# Shaping a minibinder against an FMN reductase

A loop tryptophan is the landmark of this site on an NAD(P)H-dependent FMN reductase from Bacillota. Near it lie a helix bearing isoleucine, glycine and arginine, a short strand, and a second helix rich in lysine. The binder has 94 residues and faces the site mainly with its second and third helices. All structures and binding outcomes described here are computer predictions, not measurements.

Target sequence: MNILFVVGSIRKASYNQIIANYLMEKYKDEYNIRQTDISSIPIFSEDIEKENWPMVDKAREDVEWADGIVLVTPENNYSVPAVLKNYLDWCSRGNRVYTNKPVMITGGSTGHWGTIRSQGHLRQIMRSNGLQSIVVPRIEVYFPKIQDSIEDGKLLEDKAKSLIKGFEKFTDYIKKNEI

Starting binder sequence: SKLEKLRKIVKKLEKTLAEIEELLREGLGSKNSKKIEKLIEKAYDYLLEFWRIYDDDDDDDDDDDDDIVKAYDILMELFAAVLALESIFEESKQ

Predicted structure:
């Protein structure tokens, strides 16, 4: 089973990267795991869409390779970060690589809300006509005050119960729907 | 029970959204705008509390799984409503 991680931040030390790292490290011996690098993807424009963009091609290839995708989103201005939206805009063009792909959404913030607005917007984006992904139902994982769940740059095991359960529901969904 | 706790949160959230809608109909003065901001924050607090309880495996499992799923489905409709009302409120402040 191939699992792709996409973190909606380009900062090396982001809290959302720490969330992703926890799952990737915990499950590295059970699944084939990749993370897409979205930091080099150019700002989408129809004017440049048909040019040669190896980093965009790689990003689409990662989605095609994946049996499921975990989107880990911060929240900027109530919504999805620009870098994550830009990646999704590119993925929505040409071959619609997200079509029928199972998706799990999570995220954390230092504030009170744990990226709840961004996750709500992202659910709608991922169901759009250009993406048509399957946001797997009944998986809801939020990290308000994420700094309180992190020690020495790592997510604390006793704070990761919802994340582990959410991810296991996600992979069980994929196994159940394998043909 | 887990289901009773989840249903109580749904009712509180429905009431909170109804209050936001009524205040928007009355029109925005500085007093109503501050009330609406606090009610929106409370709505997000109810959503986060729901998810925390929903994920809690330590509760009694006597609750009907179909009823838990119905509560989840209702909550997802209310979540979309919170996002929509917040957008309407921010637009109305202009």
């Amino acid at each position: 089973m191939n699992i792709l991680f996409v973190v909606g931040s380009i900062r090396k030390a982001s809290y959302n990267q720490i969330i992703a790292n926890y799952l990737m490290e915990k499950y590295k011996d059970e699944y084939n795991i990749r993370q897409t690098d979205i930091s080099s993807i150019p700002i989408f424009s129809e004017d440049i869409e048909k040019e040669n963009w190896p980093m965009v091609d790689k990003a689409r290839e990662d989605v095609e390779w994946a049996d499921g995708i975990v989107l880990v989103t911060p929240e900027n201005n109530y919504s999805v970060p620009a870098v994550l939206k830009n990646y999704l805009d590119w993925c929505s063009r040409g071959n619609r690589v997200y079509t029928n792909k199972p998706v799990m959404i999570t995220g954390g913030s230092t504030g009170h809300w744990g990226t709840i607005r961004s996750q709500g917007h992202l659910r709608q984006i991922m169901r759009s006509n250009g993406l048509q992904s399957i946001v797997v139902p009944r998986i809801e994982v939020y990290f308000p005050k994420i700094q309180d769940s992190i020690e020495d740059g790592k997510l604390l095991e006793d704070k990761a119960k919802s994340l582990i359960k959410g991810f296991e529901k996600f992979t069980d969904y994929i196994k159940k729907n394998e043909i | 029970s887990k289901l009773e706790k989840l249903r109580k949160i749904v009712k509180k959230l429905e009431k909170t959204l109804a209050e936001i809608e009524e205040l928007l109909r009355e029109g925005l003065g500085s007093k109503n705008s501050k009330k609406i901001e606090k009610l929106i924050e409370k709505a997000y607090d109810y959503l986060l509390e729901f998810w925390r309880i929903y994920d809690d495996d330590d509760d009694d499992d006597d609750d009907d799984d179909d009823d838990i799923v119905k509560a989840y489905d209702i909550l997802m409709e209310l979540f979309a409503a919170v996002l929509a009302l917040e957008s309407i409120f921010e637009e109305s402040k202009q």

Every mutation is in the binder. Each design is compared with its parent, the best design up to that point.

## The end of helix 3

The first design carries E90->L, and predicted binding is improved. The glutamate only grazes target Y78, whereas leucine rests against it, plausibly because a nonpolar side chain suits an aromatic ring. The binder gives up a few contacts elsewhere, including a hydrogen bond from its W51 to target Y142, but L90 is kept.

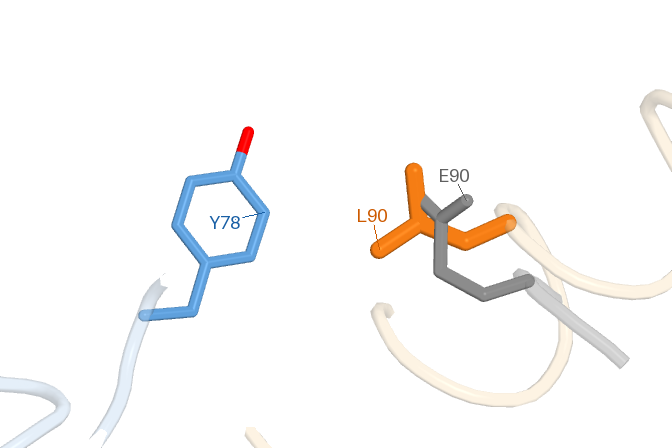
E90->L beside target Y78, with the old side chain in gray, the new one in orange and target residues in blue. The close-ups each come from a single predicted structure, whose polar contacts are dashed; only those that persist from model to model count as bonds in the text.

## The middle of the two helices

L47->F, in helix 2, is predicted to diminish binding. Leucine contacts target I116, and phenylalanine reaches Y142 as well. However, binder L48, Y72 and M76 each lose an interaction, suggesting that the larger ring unsettles its surroundings. L47 stays.

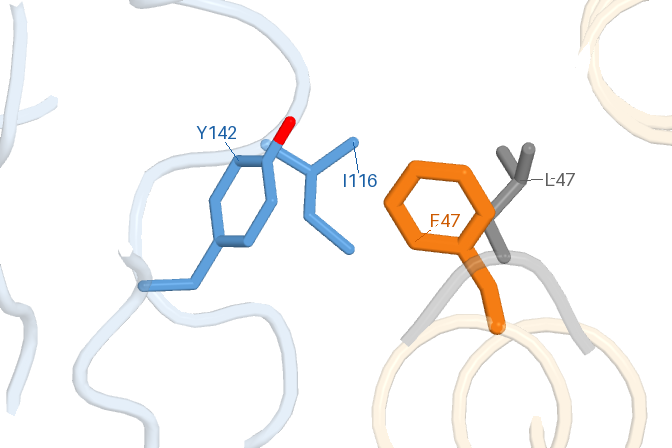
L47->F with target I116 and Y142.

With W51->F, a turn further along, computed binding goes up sharply. Both rings lie against target E140 and Y142, and binder M76 now meets E140 too. The smaller ring may let the helices seat better, although the contacts change little for so large a gain. This design becomes the parent.

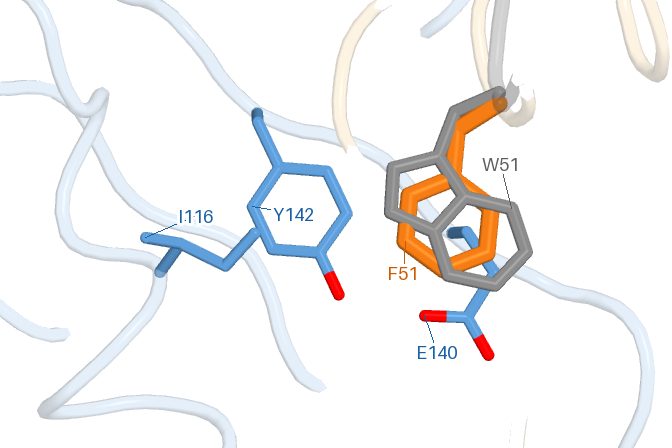
W51->F with target I116, E140 and Y142.

F79->Q, in helix 3, is strongly disfavored by the calculation. Phenylalanine covers target I116 and G120; with glutamine, the binder cannot be placed reliably at all. Glycine leaves an open patch on a helix, which a broad nonpolar ring probably fills better than a flexible amide. F79 remains.

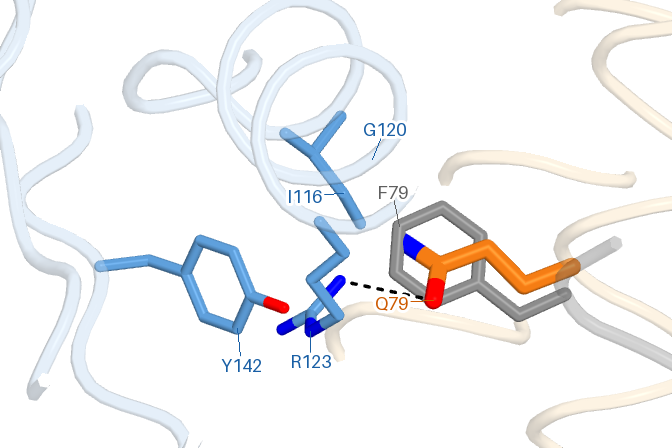
F79->Q with target I116, G120, R123 and Y142.

## The end of helix 2

D55->M is predicted to boost binding. Aspartate hydrogen-bonds to target S162 and makes a backbone hydrogen bond with K165. Methionine instead lies along I139, E140 and K165, while the binder's acidic loop gains a backbone hydrogen bond from D56 to target K165 and a salt bridge from D63 to target K169. Added nonpolar contact and the loop's new interactions may both contribute. M55 is carried forward.

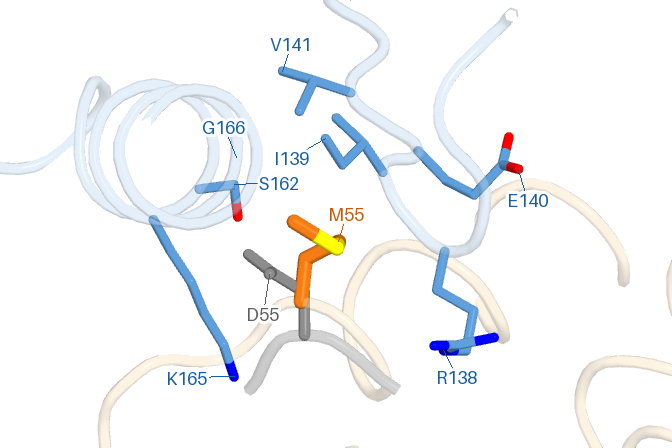
D55->M among target I139, E140, S162, K165 and their neighbors.

After I53->T, predicted binding is essentially unchanged. Neither side chain makes lasting contact with the target, so the swap has little to act on. The parent keeps isoleucine.

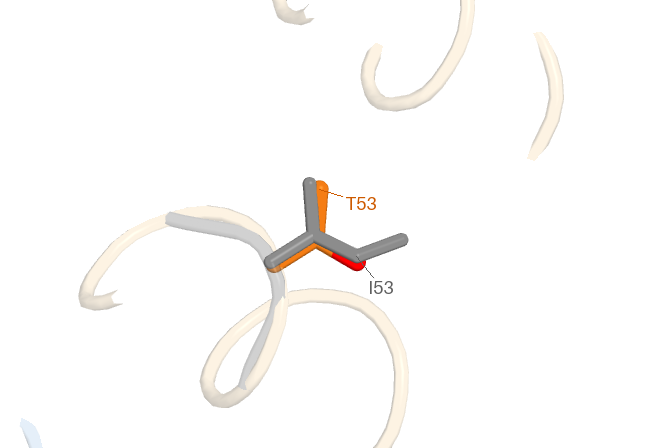
I53->T, with no target residue near enough to be drawn.

## Aromatic and nonpolar contacts across the site

F51->Y reduces predicted binding greatly. Tyrosine meets the same target residues, E140 and Y142, and a salt bridge between binder D63 and target K165 disappears. The contacts do not explain the size of the drop. One possibility is that the hydroxyl, like tryptophan's extra bulk, is hard to accommodate here. F51 is retained.

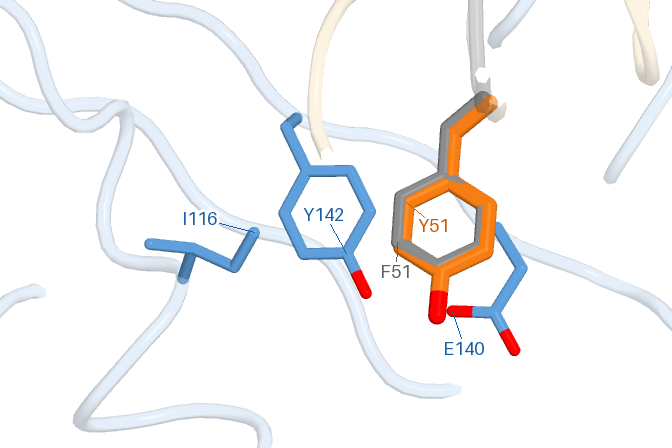
F51->Y with target I116, E140 and Y142.

F79->Q, made now in the parent containing M55, sends computed binding down. Glutamine only skims target I116, where the ring sits firmly. Binder Y72 also loses its hydrogen bond to the backbone of target R138, and binder L83 leaves target R117, so the disturbance seems to spread along helix 3. The mutation is dropped.

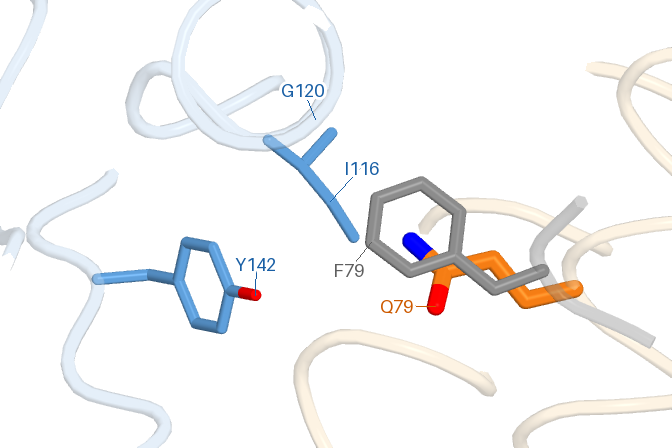
F79->Q with target I116, G120 and Y142.

L90->M is disfavored by the calculation. Leucine's contact with target Y78 goes, and methionine finds no stable replacement. Nonpolar character alone appears insufficient: the branched leucine may hold against the ring better than either flexible chain, methionine or glutamate. L90 stays.

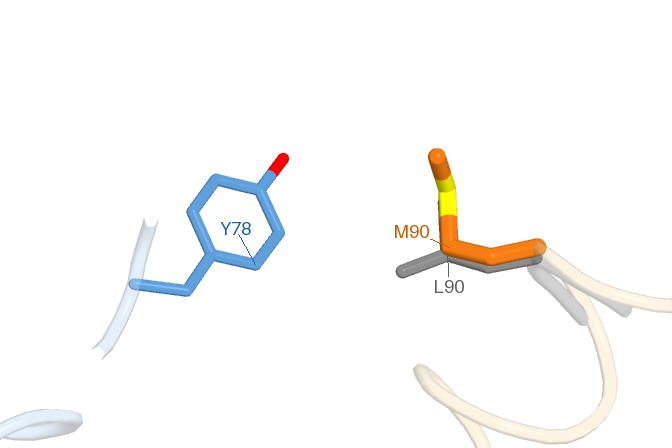
L90->M beside target Y78.

The next design combines E4->A in helix 1, D58->E in the loop and F79->Q, and predicted binding is much reduced. Positions 4 and 58 have no persistent target contact before or after. Q79 again makes only glancing contact with target I116, and the loop's interactions with target K165 reshuffle. Glutamine is a likely contributor, since it lowers computed binding alone in this parent, but the other mutations may add to the loss. None is kept.

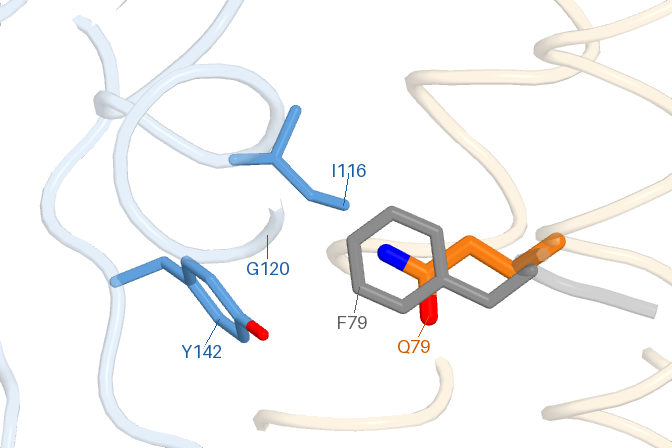
F79->Q, from the triple mutant, with target I116, G120 and Y142.

L48->W, in helix 2, is predicted to diminish binding severely. Leucine nestles among target W113, I116 and Y142, and the tryptophan design yields no trustworthy arrangement of the complex. The space is probably too tight for a double ring. L48 remains.

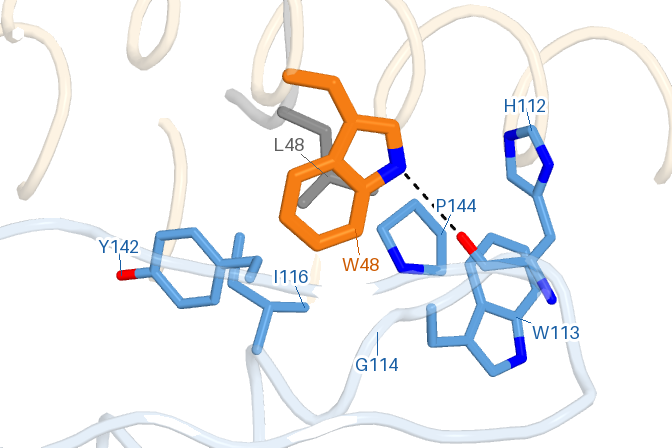
L48->W among target W113, I116, Y142 and nearby residues.

## The surface around target R138 and E140

Y54->L, D64->A and A80->D are introduced together, and predicted binding is improved. Y54 leans on target R138, whereas leucine only brushes R138, E140 and K165. Loop position 64 loses its faint contact with R138. In helix 3, A80 has no regular partner, but aspartate hydrogen-bonds to target Q124.

Elsewhere, binder D63 trades its salt bridge to target K165 for one to R138, binder D62 takes up K165, and binder Y72 adds contact with target P137. The gain cannot be assigned to any single mutation, and all three pass into the new parent.

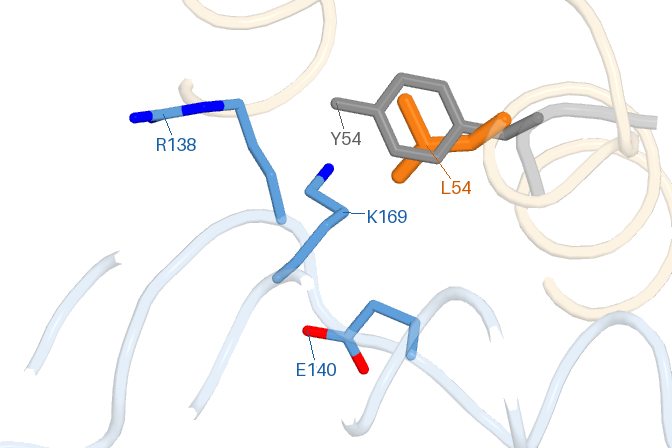
Y54->L, from the triple mutant, with target R138, E140 and K169.

With Y72->F, in helix 3, computed binding falls steeply. Tyrosine lies against target P137, R138 and E140, and hydrogen-bonds to the R138 backbone and to E140. Phenylalanine keeps only the nonpolar contact with E140, and binder D80 loses its bond to target Q124. As the two side chains differ by just a hydroxyl, that group appears to anchor the ring. Y72 is retained.

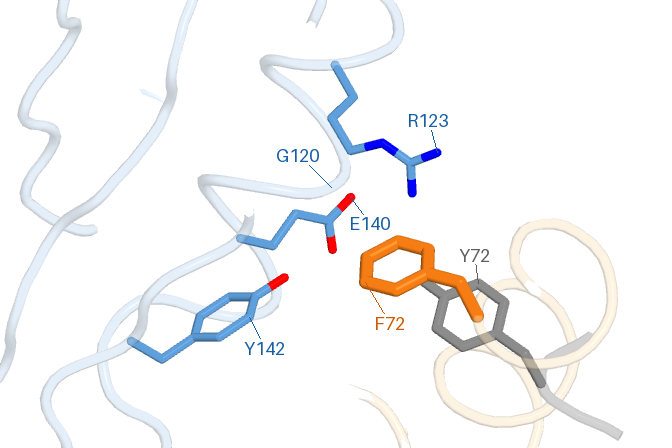
Y72->F with target G120, R123, E140 and Y142, the old binder laid onto the new pose.

L54->F leaves predicted binding about level. The ring restores the firm contact with target R138 that leucine lacks, while the bond from binder D80 to target Q124 is lost. These changes may offset each other, or neither may matter much. L54 stays.

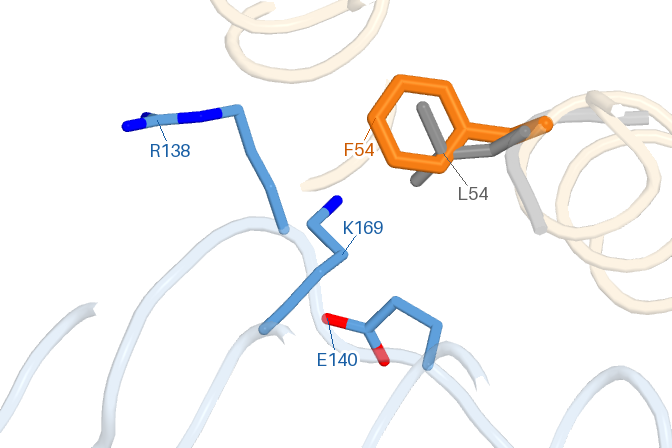
L54->F with target R138, E140 and K169.

F51->V is heavily disfavored by the calculation. Valine still touches target E140 and Y142, but the binder's loop loses salt bridges from D62 to target K165 and from D63 to target K169. Valine probably fills too little space and is also a poor helix former. Of the four residues tried here, phenylalanine seems to offer the best balance of size and nonpolar surface, and it is kept.

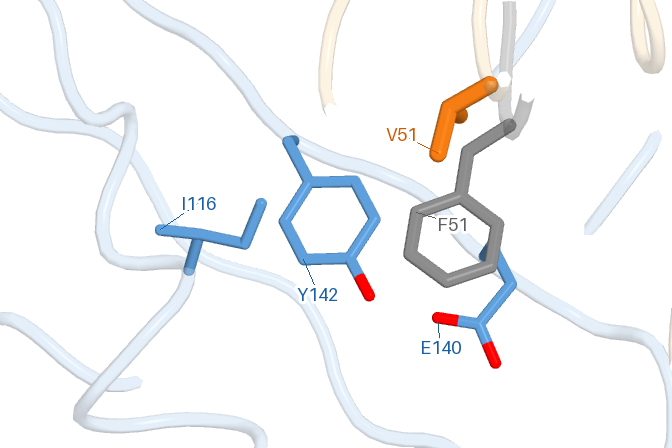
F51->V with target I116, E140 and Y142.

## Helix 3 against the target's helix

F79->Q in the current parent reduces predicted binding. Here glutamine does find partners, hydrogen-bonding to the backbone of target I116 and to R123. The ring's cover over I116 and G120 is gone, however, and binder E86 loses packing against target Y78 and R117. New hydrogen bonds apparently do not repay the lost nonpolar surface, so F79 remains.

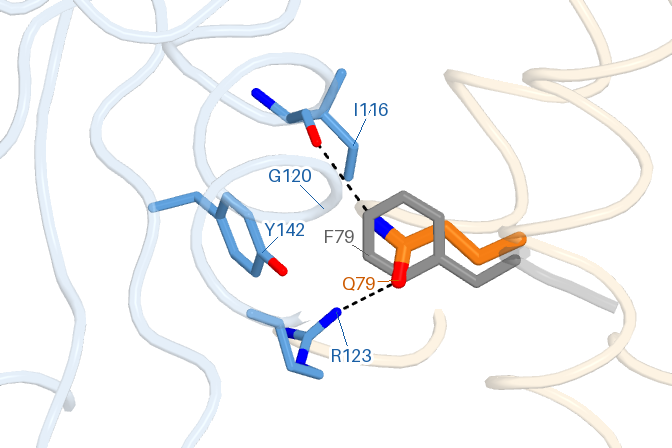
F79->Q with target I116, G120, R123 and Y142.

M76->I makes no appreciable difference to computed binding. Methionine lies against target R123 and E140, which the shorter isoleucine scarcely reaches. Binder D80 gains a salt bridge to R123, perhaps compensating. The parent keeps M76.

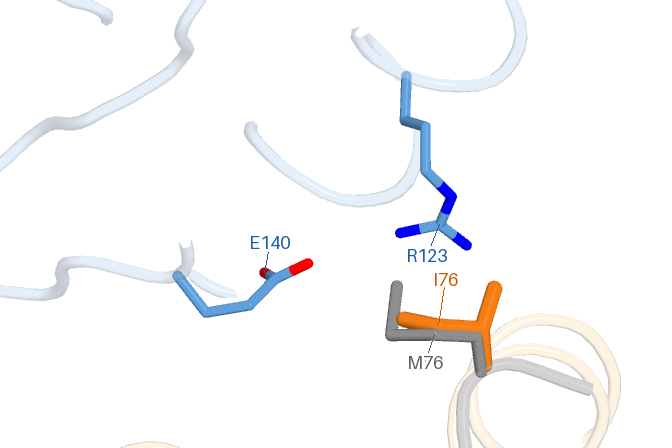
M76->I with target R123 and E140.

## The resulting complex

The best design carries W51->F, Y54->L, D55->M, D64->A, A80->D and E90->L. Its predicted binding is greatly improved over the start, and its interface is modelled with confidence.

Final binder sequence: SKLEKLRKIVKKLEKTLAEIEELLREGLGSKNSKKIEKLIEKAYDYLLEFFRILMDDDDDDDDADDDIVKAYDILMELFDAVLALESIFLESKQ

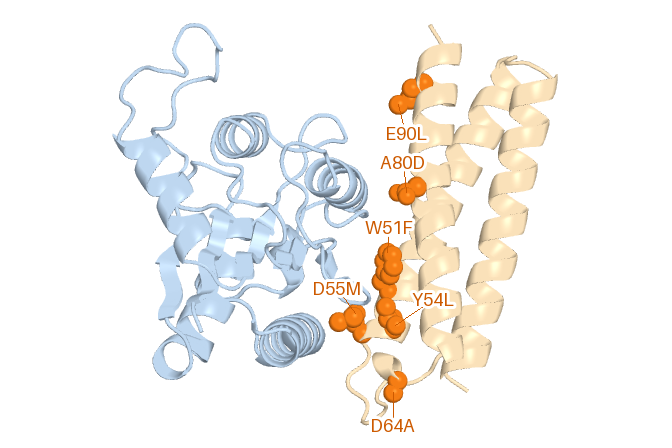
The whole final complex, with the target in pale blue, the binder in pale orange and side chains that differ from the start as orange spheres.

## What this target wants from a binder

The predictions favor a closely fitted nonpolar center. Binder L47 and L48 suit the patch around target I116, F51 suits E140 and Y142, and F79 covers I116 and G120. Beside them, position 72 calls for tyrosine, whose hydroxyl can bond to the R138 backbone and E140.

Toward the edges, the calculation prefers methionine at 55, along target I139, E140 and K165, and leucine at 90, against target Y78. The binder's acidic loop complements target R138, K165 and K169, and binder D80 reaches target Q124, though their separate contributions are unresolved. Binder positions 53, 54 and 76 tolerate the alternatives tried.

The predictions argue against large rings at 47 and 48, tryptophan, tyrosine or valine at 51, loss of the hydroxyl at 72, and glutamate or methionine at 90. They also disfavor glutamine at 79, even when it forms hydrogen bonds.